Editing an antibody Fv against a DUF5615 domain protein

The target was a DUF5615 domain-containing protein from Clostridia: MNFVADESVDRDIVIAIRSSGHMVTYVAEMEPGITDEVVLNLANKLQAVLITSDKDFGEIVFRQGRVAAGVVLVRLMALSQETKARLVAGELNKHLDELRGAFSVITRNRLRIRKMR

The starting Fv, numbered sequentially along each chain: VH: QVQLVQSGAEVKETGESLNISCKVSGNSSSGRGISWVRQMPGNGLEWMGRINPNSGIINYRPSFQGHVTISADKSTSTAYLQWRSLKASDTAMYYCARGLRYYSSDGNSLEQAEIWGQGTMVTVSS VL: EIVMTQSPLTLPVTPGAPASISCRSSQSVQDFFGYDLLDWYLQKPGQSPQLLIYLASKRASGVPDRFSGSGSGTDFTLKISRVEAEDVGVYYCMQSLRARDFGQGTRLEIK

Every structure and binding change described here was computed, not measured.

Mutant 1. The edits were VH S55F in CDR-H2 and VH Y103A in CDR-H3. VH Ser55 had rested against the target's Tyr26, while VH Tyr103 had contacted its Ile60 and hydrogen-bonded to its Asp56 backbone. The pair appeared highly detrimental to predicted binding, and the starting design remained the template. No reliable pose emerged. Crowding at VH 55, loss of the ring at VH 103, or both could have been responsible.

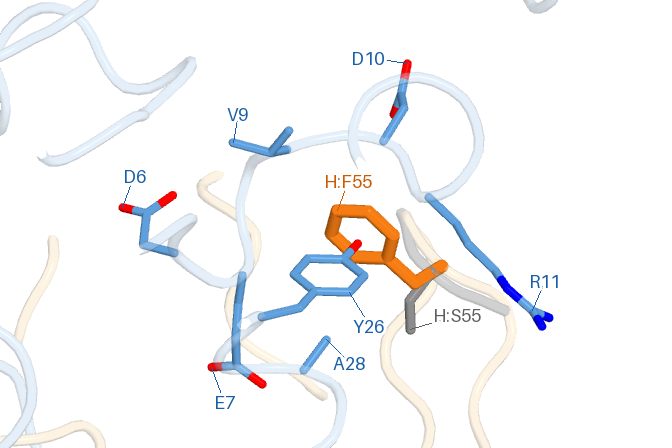
VH S55F laid onto the starting pose near target Arg11, Tyr26 and Ala28, with the old side chain gray, the new one orange and the target blue. In every panel, a dashed line is a polar contact in that particular model; the text follows the consensus of the predictions, so the two can differ.

Mutant 2. VH N52S and S55A both shrank CDR-H2 residues. VH Asn52 had hydrogen-bonded to the side chain and backbone of target Glu7, and VH Ser55 had lain against Tyr26. The edits left the Fv a stronger predicted binder, and it became the template. VH Ser52 held Glu7's side chain, and VH Ala55 still met Tyr26. Some hydrogen bonds disappeared, but the VH Gly33 backbone gained one to Glu7, and VH Asn54 switched from Glu7's backbone to Ser8's. Smaller residues may have seated this loop better.

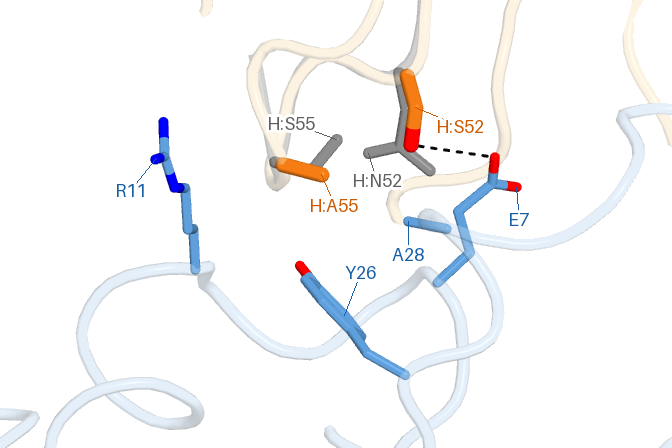
VH N52S and S55A with target Glu7, Arg11, Tyr26 and Ala28.

Mutant 3. VH N108S in CDR-H3 came with VL A99G in CDR-L3. The backbone of VH Asn108 had hydrogen-bonded to target Gln64, while VL Ala99 had only grazed Glu31 and Pro32. With these edits, the modelled association seemed to improve, and both were kept. VH Ser108 preserved the Gln64 bond, and VL Gly99 made a backbone bond to Glu31. VH Asn54 and Tyr103 also bonded to the backbones of target Glu7 and Phe57, respectively. Glycine's flexibility may have helped, though neither edit was tested alone.

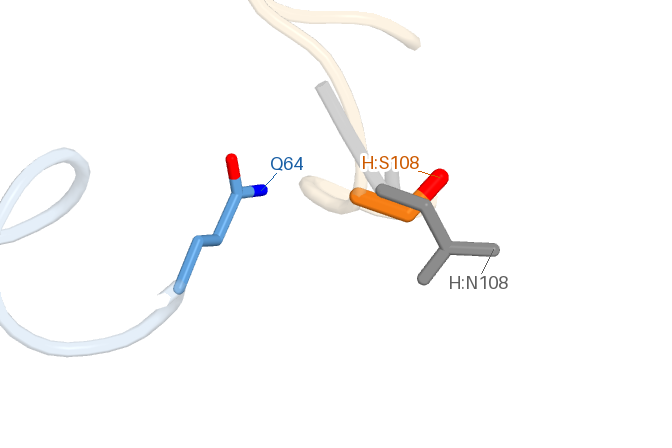
VH N108S beside target Gln64.

Mutant 4. VH G56L changed a CDR-H2 glycine with no steady target contact. VL F33L changed a CDR-L1 ring lying on the target's helical Val38, Asn41, Leu42 and Lys45. Together they appeared very harmful to predicted binding and were dropped. The complex had no dependable pose, so contacts could not explain the result. Glycine permits backbone turns that leucine resists, making a distorted CDR-H2 one possibility.

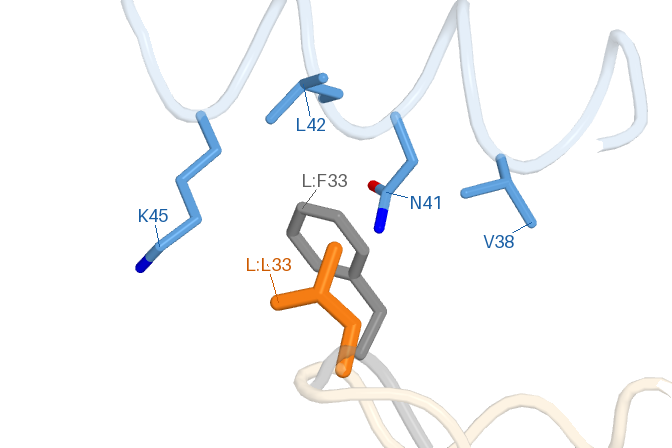
VL F33L laid onto the template's pose beside target Val38, Asn41, Leu42 and Lys45.

Mutant 5. VH S52N restored asparagine where serine had been hydrogen-bonding to target Glu7. It left the Fv a weaker predicted binder, so serine stayed. Asparagine also bonded to Glu7, and VH Gly107 gained a backbone bond to target Arg63, but VH Asn54 lost its bond to the Ser8 backbone. This lone edit supported serine's part in mutant 2's gain, perhaps because a shorter side chain positioned its neighbor better.

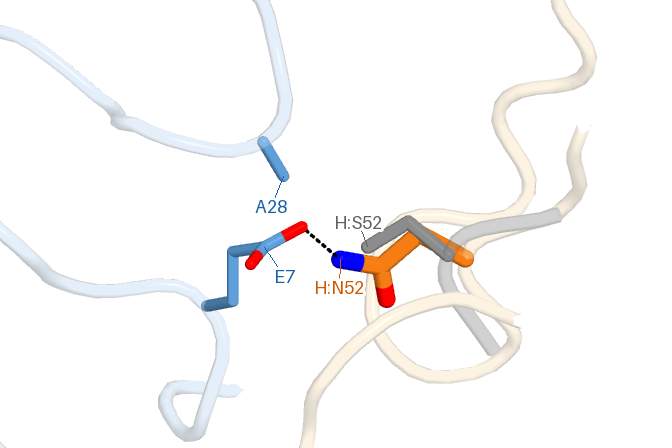
VH S52N with target Glu7 and Ala28.

Mutant 6. VH G31I and G33S added side chains to CDR-H1. VH Gly31 had brushed target Glu7 and Ser8, and the VH Gly33 backbone had hydrogen-bonded to Glu7. With this pair, the modelled association seemed to deteriorate sharply, and the template stood. VH Ile31 found no steady partner, and VH Ser33 lost the Glu7 bond. Farther away, VH Tyr103 lost its hold on target Asp56, Phe57 and Ile60, suggesting that the disturbance had spread to CDR-H3.

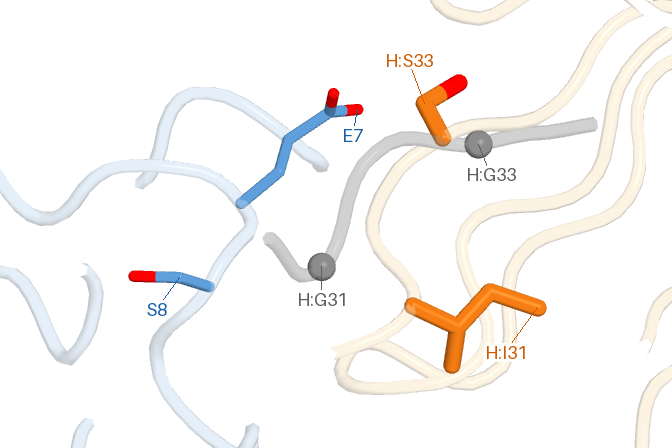
VH G31I and G33S near target Glu7 and Ser8.

Mutant 7. VH G56D and S108D introduced negative charges. VH Gly56 had lacked a steady contact, while the VH Ser108 backbone had bonded to target Gln64. The edits appeared strongly detrimental to predicted binding and were discarded. VH Asp108 kept that bond and added a salt bridge to Arg63, while VH Asp56 found no partner and VH Asn59 left target Pro32. The contacts hardly explained so large a drop. As in mutant 4, replacing VH Gly56 was a suspect, though extra charge might also have repelled this acidic target surface.

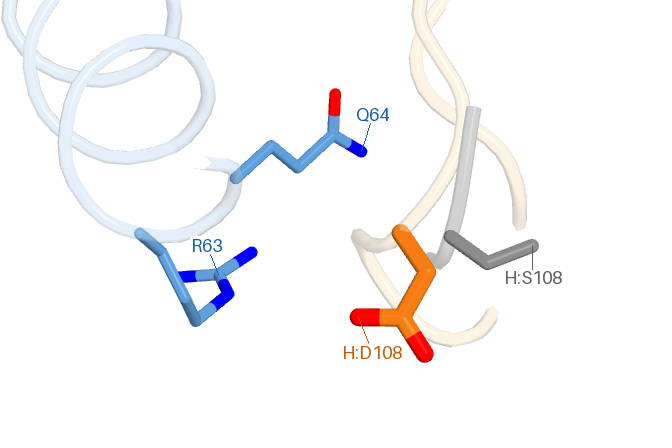
VH S108D with target Arg63 and Gln64.

Mutant 8. VL D31F replaced a CDR-L1 aspartate that had only skimmed target Val38. It left the Fv a stronger predicted binder, which became the template. The ring nestled against Met30, Pro32, Ile34 and Val38, a nonpolar patch that probably suited it better than a charge. VL Leu37 also reached target Pro32, VL Lys58 formed a salt bridge with Glu37, and VL Ser96 made a backbone bond with Gly33. These gains apparently outweighed lost VH contacts with target Ala28 and Pro32.

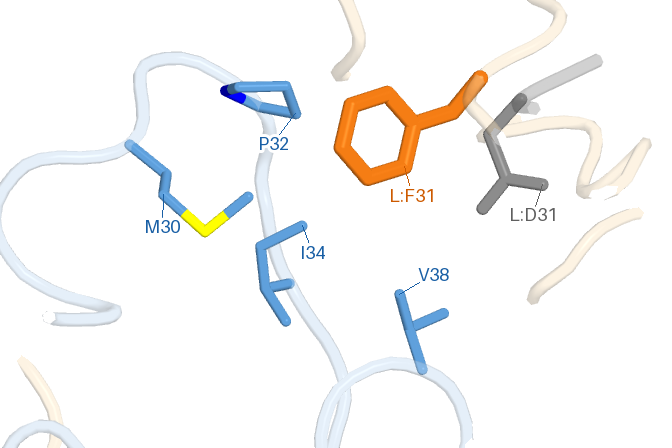
VL D31F with target Met30, Pro32, Ile34 and Val38.

Mutant 9. VL Y35F removed the hydroxyl from a CDR-L1 tyrosine that had lain against target Glu37, Val38 and Asn41 and hydrogen-bonded to Asn41. With this edit, the modelled association seemed to hold, and the template was unchanged. Phenylalanine kept only the packing on Val38 and Asn41, so the hydrogen bond probably added little.

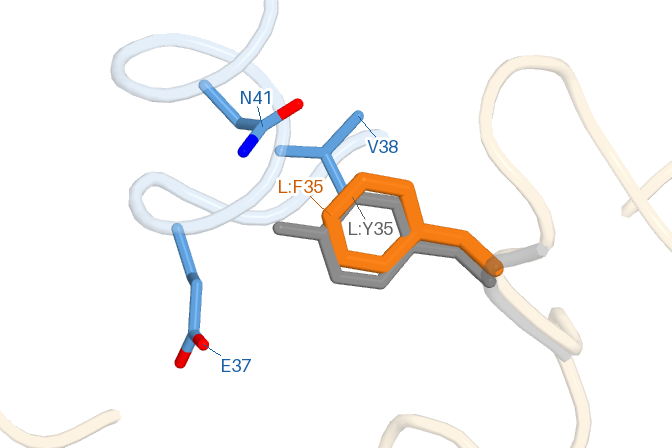
VL Y35F with target Glu37, Val38 and Asn41.

Mutant 10. VH G31W put tryptophan where glycine had lightly touched target Glu7 and Ser8. It appeared inconsequential for predicted binding and was not adopted. The ring merely brushed Glu7. This tolerance of bulk pointed to VH G33S as the likelier problem in mutant 6, although branched isoleucine could behave differently from tryptophan.

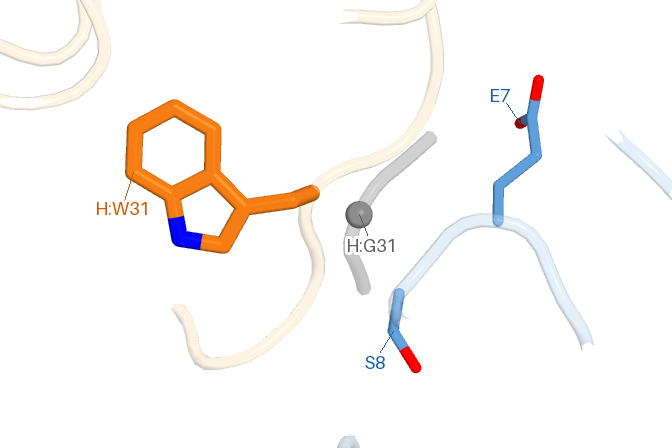
VH G31W near target Glu7 and Ser8.

Mutant 11. VH Y103W and VL Y35W enlarged two rings. VH Tyr103 had contacted target Asp56 and Ile60 and bonded to the Phe57 backbone, while VL Tyr35 had met Glu37, Val38 and Asn41. The edits left the Fv a weaker predicted binder and were dropped. VH Trp103 retained only Ile60, and VL Trp35 only its packing on Val38 and Asn41. Mutant 9 had tolerated the same VL losses, so losing VH Tyr103's hydroxyl and fit seemed the likelier cause.

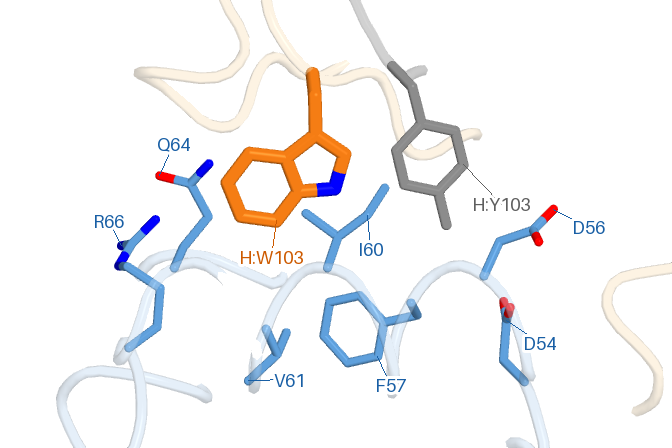
VH Y103W with target residues including Asp56, Phe57 and Ile60.

Mutant 12. VH I57V shortened a CDR-H2 residue resting on target Glu29, and VL F33G removed the ring from Leu42 and Lys45. With both, the modelled association seemed about the same, and neither was kept. VH Val57 grazed Ala28 and VL Gly33 grazed Asn41, but neighboring VL Phe32 took over Leu42 and Lys45, probably compensating. That tolerance cast further suspicion on VH G56L in mutant 4.

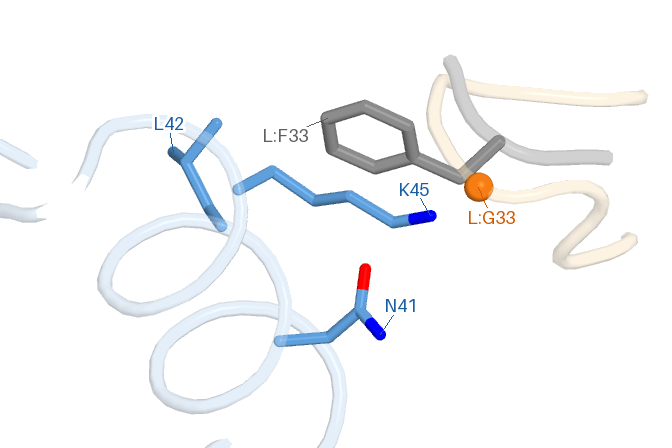
VL F33G with target Asn41, Leu42 and Lys45.

Mutant 13. VH G99R in CDR-H3 accompanied VL R98K in CDR-L3. The glycine had made no steady contact, and the arginine had just reached target Glu31. The pair appeared neutral for predicted binding, so the template stayed. VH Arg99 only skimmed Thr35, and VL Lys98 had no steady partner. Despite small shifts elsewhere, neither formed a salt bridge, which may explain why the acidic surface offered no reward.

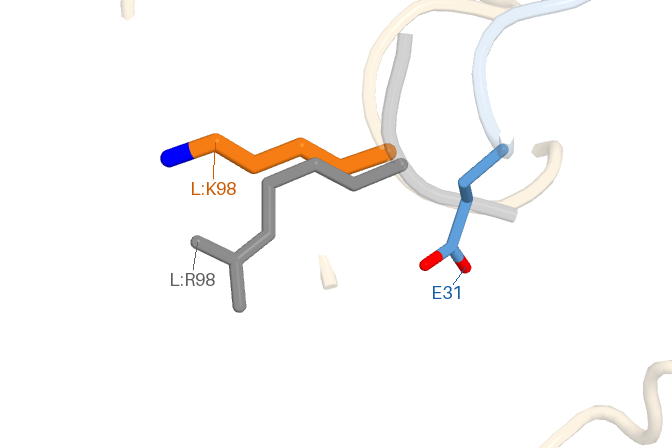
VL R98K near target Glu31.

Mutant 14. VL R98K was tried alone, again replacing the arginine at the fringe of target Glu31. It left the Fv an equally good predicted binder and was not retained. Lysine also just reached Glu31, while VH Ala55 gained a backbone bond to target Arg11. Either positive side chain seemed adequate at this peripheral position.

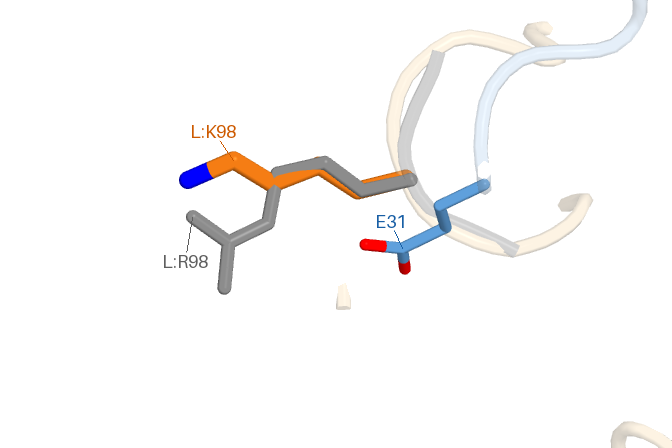
VL R98K, as a lone edit, beside target Glu31.

The best design was mutant 8, carrying VH N52S, S55A and N108S with VL D31F and A99G. It had a confidently modelled interface and was predicted to bind far better than the start.

Its sequence was: VH: QVQLVQSGAEVKETGESLNISCKVSGNSSSGRGISWVRQMPGNGLEWMGRISPNAGIINYRPSFQGHVTISADKSTSTAYLQWRSLKASDTAMYYCARGLRYYSSDGSSLEQAEIWGQGTMVTVSS VL: EIVMTQSPLTLPVTPGAPASISCRSSQSVQFFFGYDLLDWYLQKPGQSPQLLIYLASKRASGVPDRFSGSGSGTDFTLKISRVEAEDVGVYYCMQSLRGRDFGQGTRLEIK

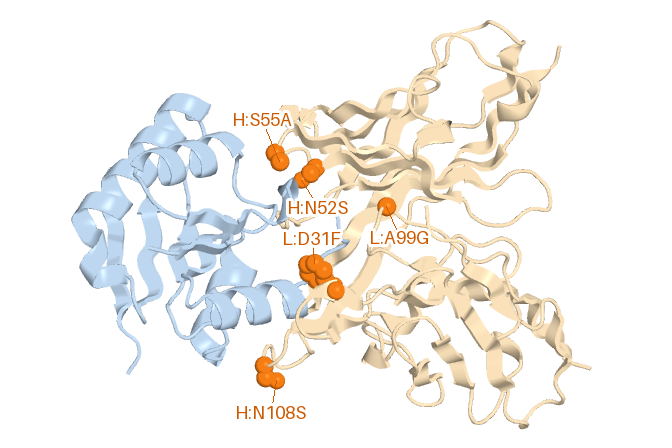
The final complex, with the target pale blue, the binder pale orange and the changed side chains as orange spheres.

The predictions favored small residues around the target's Glu7 loop: serine at VH 52 to hydrogen-bond without crowding, and probably glycine at VH 33 and 56. Alanine served at VH 55 against target Tyr26. Positive side chains met the target's acids, with VH Arg101 bridging Asp6, Asp36 and Asp54, VH Arg32 meeting Asp36, VH Arg50 meeting Glu7, VH Lys74 meeting Asp10 and VL Lys58 meeting Glu37. None of these binder residues was edited, so their importance was inferred from contacts alone.

The models also favored phenylalanine at VL 31 on the target's Met30, Pro32, Ile34 and Val38 patch, and probably tyrosine at VH 103 against Asp56, Phe57 and Ile60. VL 35 accepted tyrosine or phenylalanine, and VH 31 and VL 98 had some latitude. The predictions argued against asparagine at VH 52 and a return to aspartate at VL 31. Less certainly, because the edits came in pairs, they warned against bulk at VH 55, aspartate at VH 108, and replacing VH Gly33, Gly56 or Tyr103.